Q: The target is a DUF2442 domain-containing protein from Bacteroidota: MNKITKISISEPYKLLCFFNNGEQRILDLEKILDPEKKFVSKVLTVNTFKKVRIDSFGGVSWEGVAEMKDLDGRIIPCDYDICPDFAYLNSTPI

The starting antibody Fv, numbered sequentially along each chain, is: VH: QVQLQESGPGLVEPSGTLSLTCAVSGGSVSSDYPWTWVRQTPGTGLEWIGEILYTEVTFYNPSLKSRVTISVDKSKNQFSLKLSSVIAADTAAYYCARLGDGYDDVDYWGQGTLVTVSS VL: DIQMTQSPSSLSASVGDRVSITCRASQNIENNLNWYQQKPGKAPKLLINADNKLQSGVPSRVSGSGSGTDFTLTISSLQSEDFATYYCQQDYDFSITFGQGTKVEIK

Modelled complex:
């Protein structure tokens, strides 16, 4: 399964992703994500984007950027995630 | 209070690798703050080199990124700079520093160390 | 990159004088402008972030103003400890850039 093992911000809103298969690929978030969406518009700000991390599944994540409803219908924060297979399929090789 | 101290060779041969370490005390490299390197020359002034988060995500100045590696050693509470293929123009005072929470203001600076690229 | 241009490059002043240093950004950076003071042989020290927010321990005679592309650092009554070089710095985009500095010297 694809897993990201290292990230560098290569250019504004672009990630150089190192995959467990040895590949290096560019993930261009402005190309992939719709900037008009609320949670995406938060990710696509300088200070938030710079806080990207690799999550426990080997994908990329921004902590607390998104929202979800709990069992009582309350709005609580959650992470904005991009799964590693989506990142792989939507990135370009160097 | 956070304190930062640079260390490393003060003289580097052309085409060699500049290698510096920043020791952090009074704080932790594992905190949410970005850790950064900035250099200064009389001719070019202050120039940001790049930054690293405790998650080891890096971002580098585009003009230097092909030659720069910044890394963190959480066990030693240190972060480091390597600049490869150095030239005379890389002669500068090098500062390690911390960027602010939520902003990229530089809130703590190291003492600075002069690195000279020999001719 | 966003270029930061300071003016003047140096100035001479006496204790008690009001001095102003300007910083111009090559594009609109909103209020994303920081000011630093540097004394010879020392690292820079952050004075002001977000255009006009004084850091702890910075005397109230120091102030920042402006927005967009034009910013000013003002010292309302210069004291002996204020003779230094001052730098502006933008944090609007991904890359950080600094102004070239303004040296404030004793007349």
């Amino acid at each position: 399964m694809n897993k990201i093992t290292k990230i560098s911000i290569s250019e504004p809103y672009k990630l150089l992703c190192f995959f467990n298969n040895g590949e290096q690929r560019i993930l261009d978030l402005e190309k992939i994500l719709d900037p008009e969406k609320k949670f995406v518009s938060k990710v696509l700000t300088v200070n938030t984007f710079k806080k990207v991390r690799i999550d426990s599944f080997g994908g990329v994540s921004w902590e607390g950027v998104a929202e979800m409803k709990d069992l009582d219908g309350r709005i609580i924060p959650c992470d904005y995630d991009i799964c590693p297979d989506f990142a792989y399929l939507n990135s370009t090789p160097i | 209070q956070v304190q930062l101290q640079e260390s490393g060779p003060g003289l580097v041969e052309p085409s060699g690798t500049l290698s510096l370490t920043c020791a952090v005390s009074g704080g932790s490299v594992s905190s949410d703050y970005p850790w950064t390197w900035v250099r200064q020359t009389p001719g070019t002034g202050l120039e940001w080199i790049g930054e690293i988060l405790y998650t080891e995500v890096t971002f580098y100045n585009p003009s230097l990124k092909s030659r720069v590696t910044i890394s963190v050693d959480k066990s030693k509470n240190q972060f480091s700079l390597k600049l490869s293929s150095v030239i005379a123009a890389d002669t500068a005072a090098y500062y390690c520093a911390r960027l602010g929470d939520g902003y990229d203001d530089v809130d703590y600076w190291g003492q600075g160390t002069l690195v000279t690229v020999s001719s | 990159d966003i270029q930061m241009t300071q003016s003047p490059s140096s100035l001479s002043a006496s204790v008690g004088d009001r001095v102003s240093i300007t910083c111009r950004a090559s594009q609109n950076i909103e209020n994303n402008l920081n000011w630093y003071q540097q004394k010879p042989g020392k690292a820079p020290k952050l004075l002001i972030n977000a255009d006009n927010k004084l850091q702890s321990g910075v005397p109230s005679r120091v102030s920042g103003s402006g927005s967009g592309t034009d910013f000013t650092l003002t010292i309302s009554s210069l004291q002996s400890e204020d003779f230094a070089t001052y730098y502006c710095q933008q944090d609007y985009d991904f890359s950080i850039t600094f102004g070239q500095g303004t040296k404030v010297e004793i007349k």

A: Every structure and binding outcome discussed here comes from computation rather than experiment.

Q: In the first trial, what happens to predicted affinity with VL Tyr92 to Phe and VL Phe94 to His?

A: It falls sharply, so the starting sequence remains the working design. VL Tyr92 only grazes target Val46, but VL Phe94 nestles among target Ile9, Pro12, Tyr13, Val46, Phe49 and Lys50. The variant cannot be placed reliably on the target. Polar histidine probably suits that largely hydrophobic pocket poorly, though neither change is tested alone.

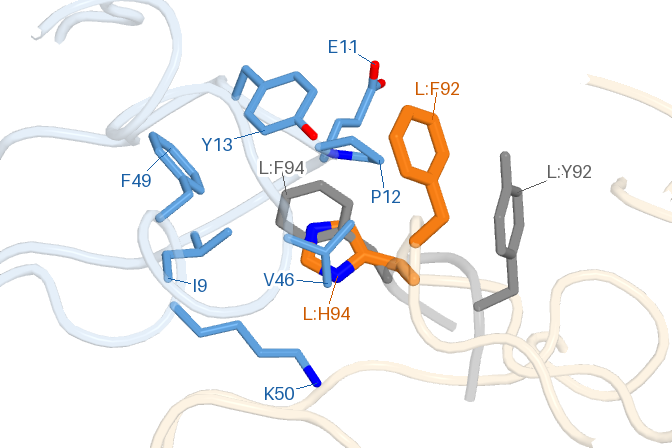
VL Phe94 to His and Tyr92 to Phe near target Ile9, Tyr13 and Val46, with old side chains gray, new ones orange and target residues blue. Dashes in these pictures mark polar contacts in a single prediction; the text goes by what most predictions agree on, which may be fewer bonds.

Q: With VH Phe59 to Asn, Gly102 to Asp and Asp104 to Phe, would the antibody lose its grip?

A: No, its predicted grip tightens, and all three changes enter the working design. VH position 104 trades a salt bridge with target Lys50 for packing against Asn47, Lys50 and Lys51. VH Asn59 keeps target Ile9 but lets go of Lys50, while VH position 102 retains its backbone hydrogen bond to target Asn47. The new packing may outweigh salt bridges lost here and nearby, but no single change can take the credit.

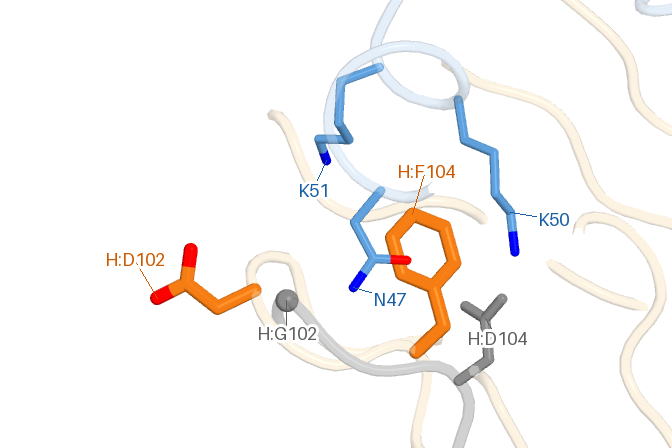
VH Asp104 to Phe and Gly102 to Asp beside target Asn47, Lys50 and Lys51.

Q: How does VH Phe104 to Tyr look for binding?

A: Unremarkable, with predicted binding about the same. Tyrosine still rests against target Lys50, though no longer against Asn47 or Lys51. The hydroxyl brings no evident benefit, and phenylalanine stays.

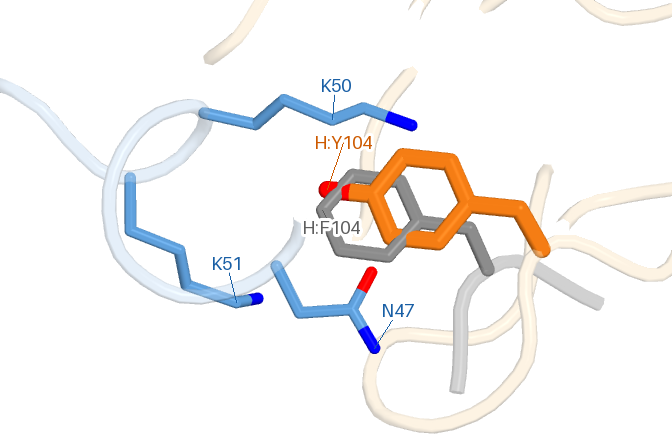
VH Phe104 to Tyr with target Asn47, Lys50 and Lys51.

Q: Up, down or flat: where does binding go with VH Asp32 to Glu, VH Thr55 to Arg and VL Phe94 to Tyr?

A: Far down in the prediction, and none is kept. VH Asp32 and Thr55 both contact target Arg53 in the working design, while the variant has no dependable bound arrangement. The new arginine might repel Arg53, or the tyrosine hydroxyl might fit badly in the hydrophobic pocket.

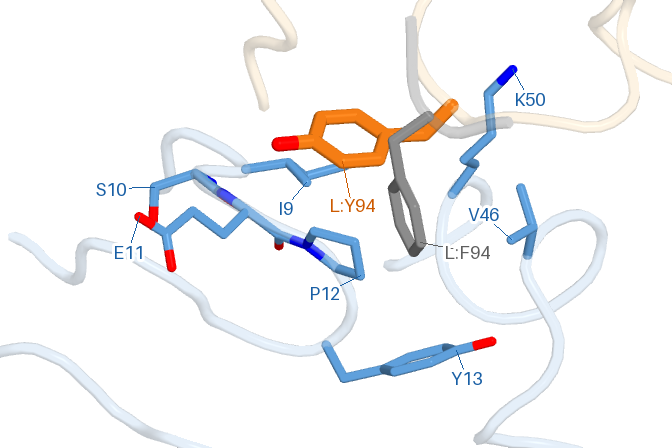
VL Phe94 to Tyr among target Ile9, Pro12, Tyr13, Val46 and Lys50.

Q: Would VH Pro34 to Phe disrupt binding?

A: No, it enhances predicted binding and joins the working design. Proline hardly reaches target Lys51, whereas phenylalanine lies against both Lys50 and Lys51. Salt bridges also form from VH Glu51 to target Lys50 and from VH Asp32 to target Lys51, the latter replacing one to Arg53. The ring plausibly covers the lysines' hydrocarbon stems while the acids meet their charged tips.

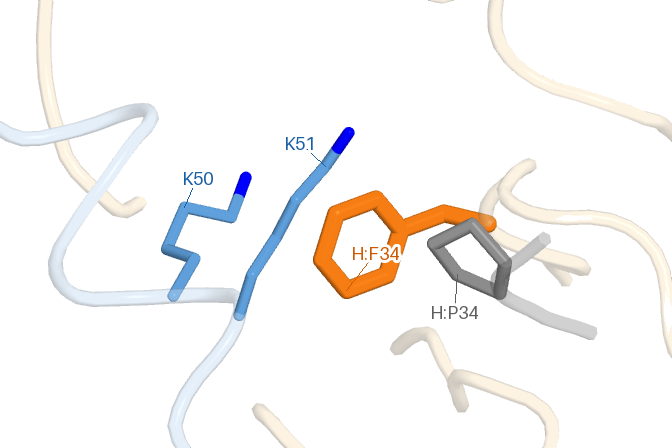
VH Pro34 to Phe beside target Lys50 and Lys51.

Q: Describe how predicted affinity responds to VH Phe34 to Tyr.

A: It falls, so phenylalanine stays. Tyrosine hydrogen-bonds to the backbone of target Lys50, but the ring's packing on both lysines disappears, as do the two salt bridges just gained. One hydrogen bond apparently cannot repay those losses.

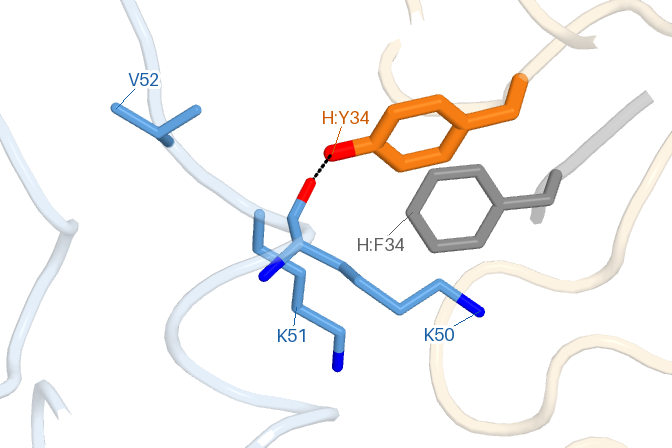
VH Phe34 to Tyr with target Lys50, Lys51 and Val52.

Q: Would VH Asn59 to Val with VL Asp91 to Gly loosen the grip?

A: No, the modelled grip tightens, and both changes carry forward. Valine touches target Lys50 as well as Ile9. Next door, VH Tyr60 gains packing on target Ser8 and a backbone hydrogen bond with Ile9, while VH Thr58 loses its bonds to Ser8. VL position 91 makes no lasting target contact either way, though it could contribute indirectly.

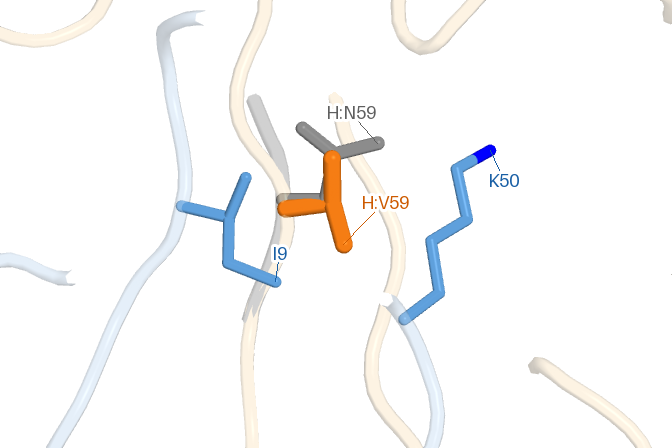
VH Asn59 to Val beside target Ile9 and Lys50.

Q: What is the outlook for VH Val59 to Gln?

A: Poor; predicted binding deteriorates, and valine stays. Glutamine keeps target Ile9 but loses Lys50, and the VH Tyr60 contacts give way to the earlier VH Thr58 bonds. Valine's branched shape favors an extended backbone, which may help this stretch pair with the target's strand.

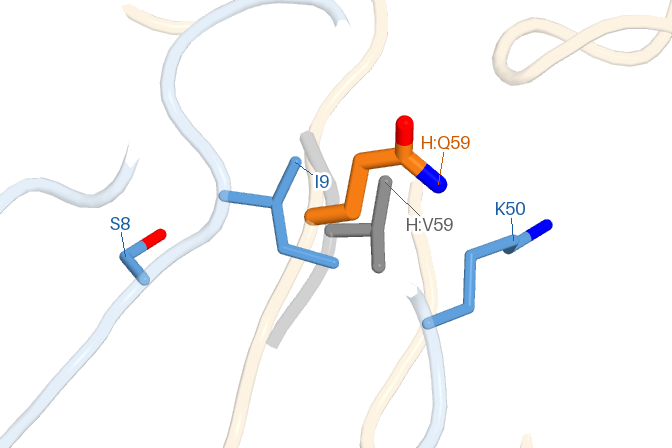
VH Val59 to Gln near target Ser8, Ile9 and Lys50.

Q: Is binding up, down or flat with VH Phe34 to Tyr, Val59 to Asn and Phe104 to Leu?

A: Down, as modelled, so the working design stands. VH Tyr34 loses packing on target Lys51, VH Asn59 loses target Lys50, and VH Leu104 merely brushes that same lysine. VH Tyr60 also comes unpaired. Thinner packing around the lysines is a likely cause, with each change's share unknown.

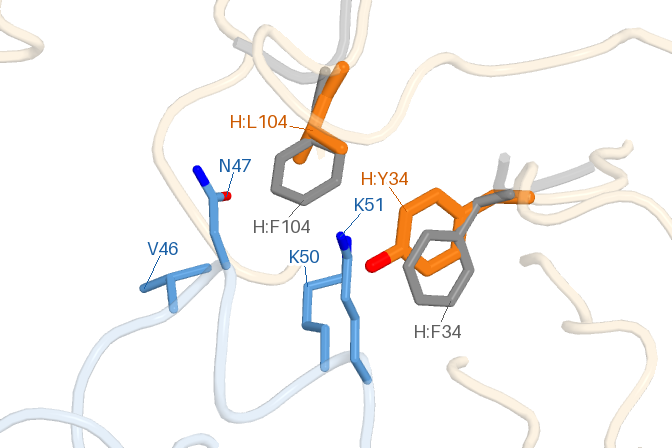
VH Phe34 to Tyr and Phe104 to Leu around target Asn47, Lys50 and Lys51.

Q: Would VH Asp102 to Gln plus Phe104 to Arg interfere with binding?

A: Yes, predicted binding weakens, and neither is kept. VH position 102 still bonds to target Asn47 through its backbone. VH Arg104, however, leaves the ring's contacts for target Val46 and brings positive charge close to Lys50, suggesting repulsion.

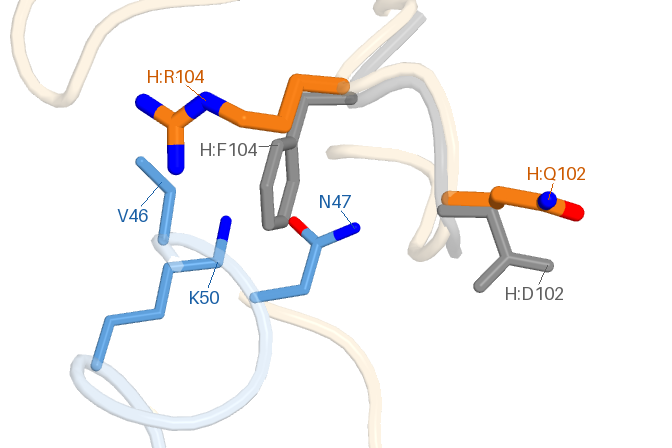
VH Phe104 to Arg and Asp102 to Gln near target Val46, Asn47 and Lys50.

Q: What do VH Asp32 to Gly and VL Tyr92 to Val do to predicted affinity?

A: It holds about steady, and the working design is unchanged. Glycine gives up a salt bridge and a backbone hydrogen bond to target Lys51, while VL position 92 still skims target Val46. New contacts, from VH Asp101 to target Asn47 and from VH Phe104 to target Val46, may compensate.

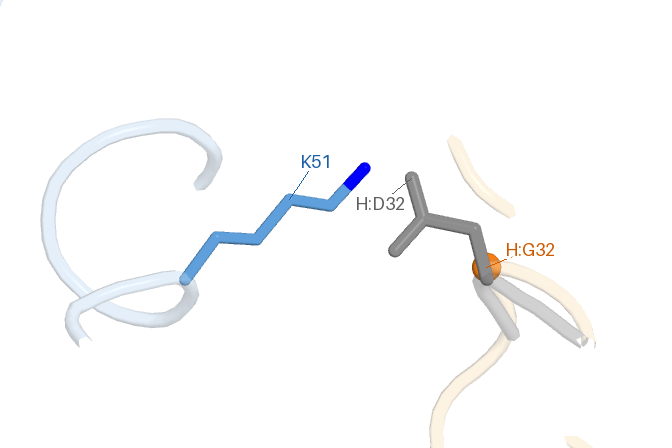
VH Asp32 to Gly beside target Lys51.

Q: If the VH Leu53 to Glu variant were made, would it lose grip?

A: Yes, its grip is expected to loosen, so leucine stays. Leucine leans on target Lys51, whereas glutamate turns to Arg53. The salt bridges from VH Asp32 and Glu51 to the target lysines also vanish. Even near so much positive charge, hydrophobic packing seems more useful here than another acid.

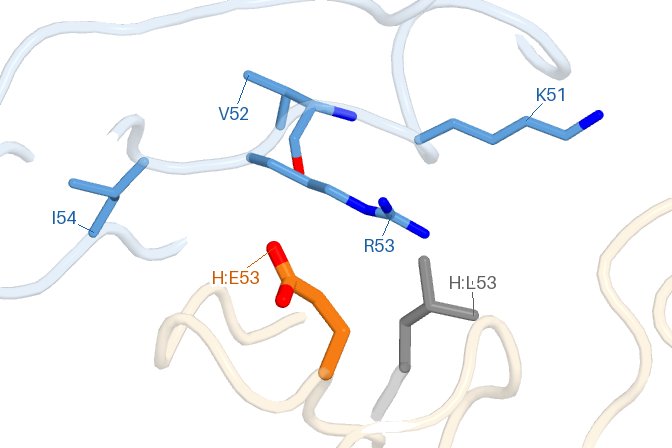
VH Leu53 to Glu with target Lys51, Arg53 and Ile54.

Q: How does the trial of VH Leu53 to Ile, VL Asp93 to Ile and VL Phe94 to Gly look?

A: Very poor; predicted binding deteriorates greatly, and nothing carries forward. Beforehand, VH Leu53 contacts target Lys51 and VL Asp93 sits at the interface's fringe; afterward, no trustworthy complex emerges. Glycine would empty the pocket that VL Phe94 fills, making it the likeliest cause among the three.

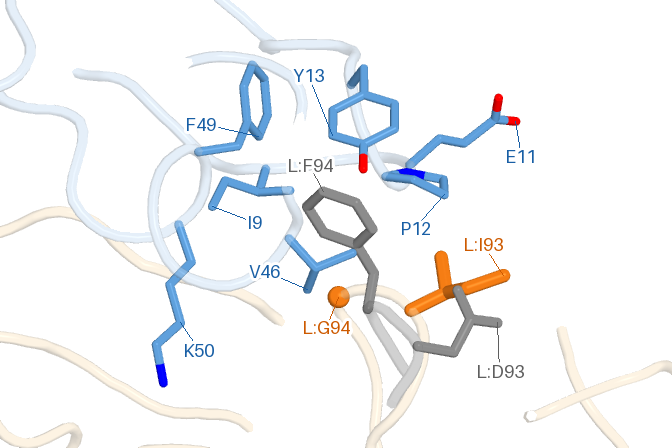
VL Phe94 to Gly and Asp93 to Ile near target Ile9, Tyr13, Val46 and Lys50.

Q: Up, down or flat for VH Asp32 to Asn, Tyr60 to Ile and Asp101 to Asn?

A: Predicted binding goes far down, and all are dropped. Both aspartates' salt bridges to target Lys51 go, although VH Asn101 still hydrogen-bonds to it. VH Ile60 keeps the backbone pairing but loses target Ser8. Since losing VH Asp32 is tolerated in an earlier trial, suspicion falls on removing both acids or the tyrosine ring.

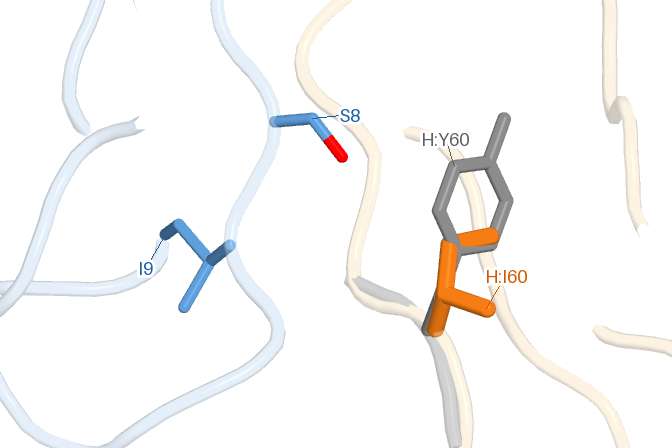
VH Tyr60 to Ile beside target Ser8 and Ile9.

Q: Would VH Tyr54 to Val with Glu56 to Gly disrupt binding?

A: Yes, severely in the prediction, so neither is adopted. The original residues only brush target Arg53 and Ile7, respectively. Valine has no consistent contact, and glycine stays marginal. These contacts do not explain so large a loss.

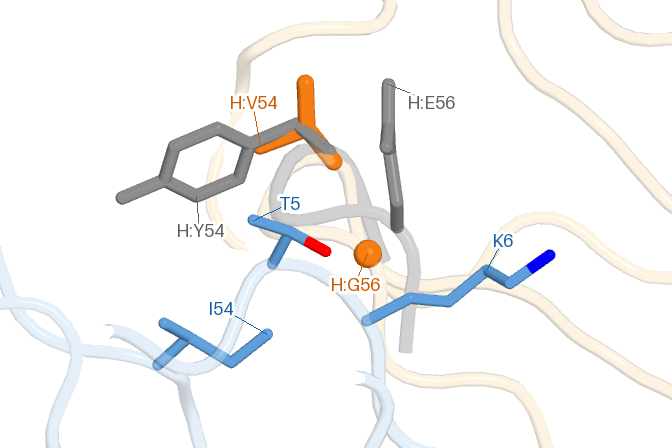
VH Glu56 to Gly and Tyr54 to Val near target Thr5, Lys6 and Ile54, with the old binder overlaid on the new pose.

Q: Describe the effect of VH Phe104 to Gln on predicted affinity.

A: It stays roughly level, and phenylalanine remains. Glutamine replaces packing on target Asn47 and Lys50 with a hydrogen bond to Lys50, so a ring appears optional here.

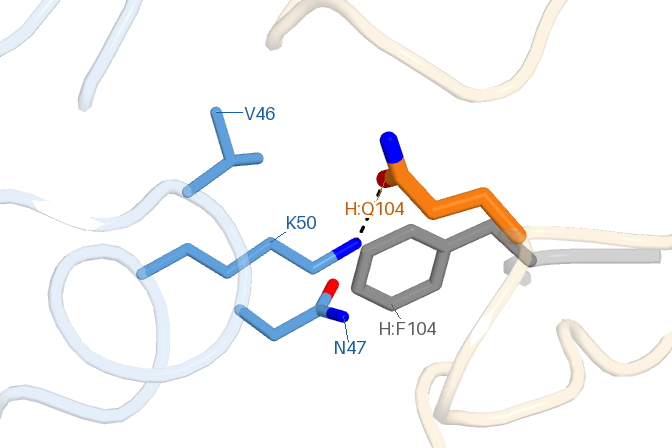
VH Phe104 to Gln with target Val46, Asn47 and Lys50.

Q: Which design comes out best overall?

A: The one carrying VH Phe34, Val59, Asp102 and Phe104 with VL Gly91, predicted to bind far better than the start: VH: QVQLQESGPGLVEPSGTLSLTCAVSGGSVSSDYFWTWVRQTPGTGLEWIGEILYTEVTVYNPSLKSRVTISVDKSKNQFSLKLSSVIAADTAAYYCARLGDDYFDVDYWGQGTLVTVSS VL: DIQMTQSPSSLSASVGDRVSITCRASQNIENNLNWYQQKPGKAPKLLINADNKLQSGVPSRVSGSGSGTDFTLTISSLQSEDFATYYCQQGYDFSITFGQGTKVEIK

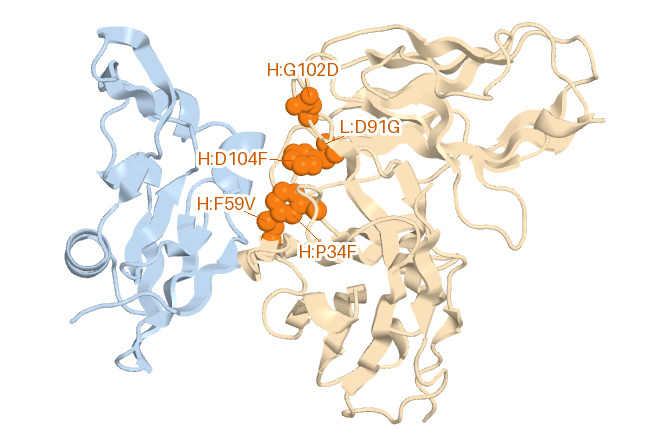
The whole final complex, with the target pale blue, the binder pale orange and side chains that differ from the start as orange spheres.

Q: What does this target want from a binder?

A: The predictions favor phenylalanine at VL 94, in the pocket around target Ile9, Tyr13 and Phe49. Every variant replacing it fares far worse, though each includes other changes. Around target Lys50 and Lys51, they favor hydrophobic packing from VH Phe34 and Leu53, supported by acids such as VH Glu51 and Asp101. VH 104 accepts phenylalanine, tyrosine or glutamine. Along the target strand at Ser8 and Ile9, they favor compact, nonpolar VH Val59, flanked by backbone pairing from VH Thr58 and Tyr60.

They argue against tyrosine at VH 34, glutamate at VH 53 and glutamine at VH 59. Less certainly, because the changes come in groups, they also discourage placing positive charge at VH 104, removing both acids that meet target Lys51, or trimming VH Tyr54 and Glu56 together.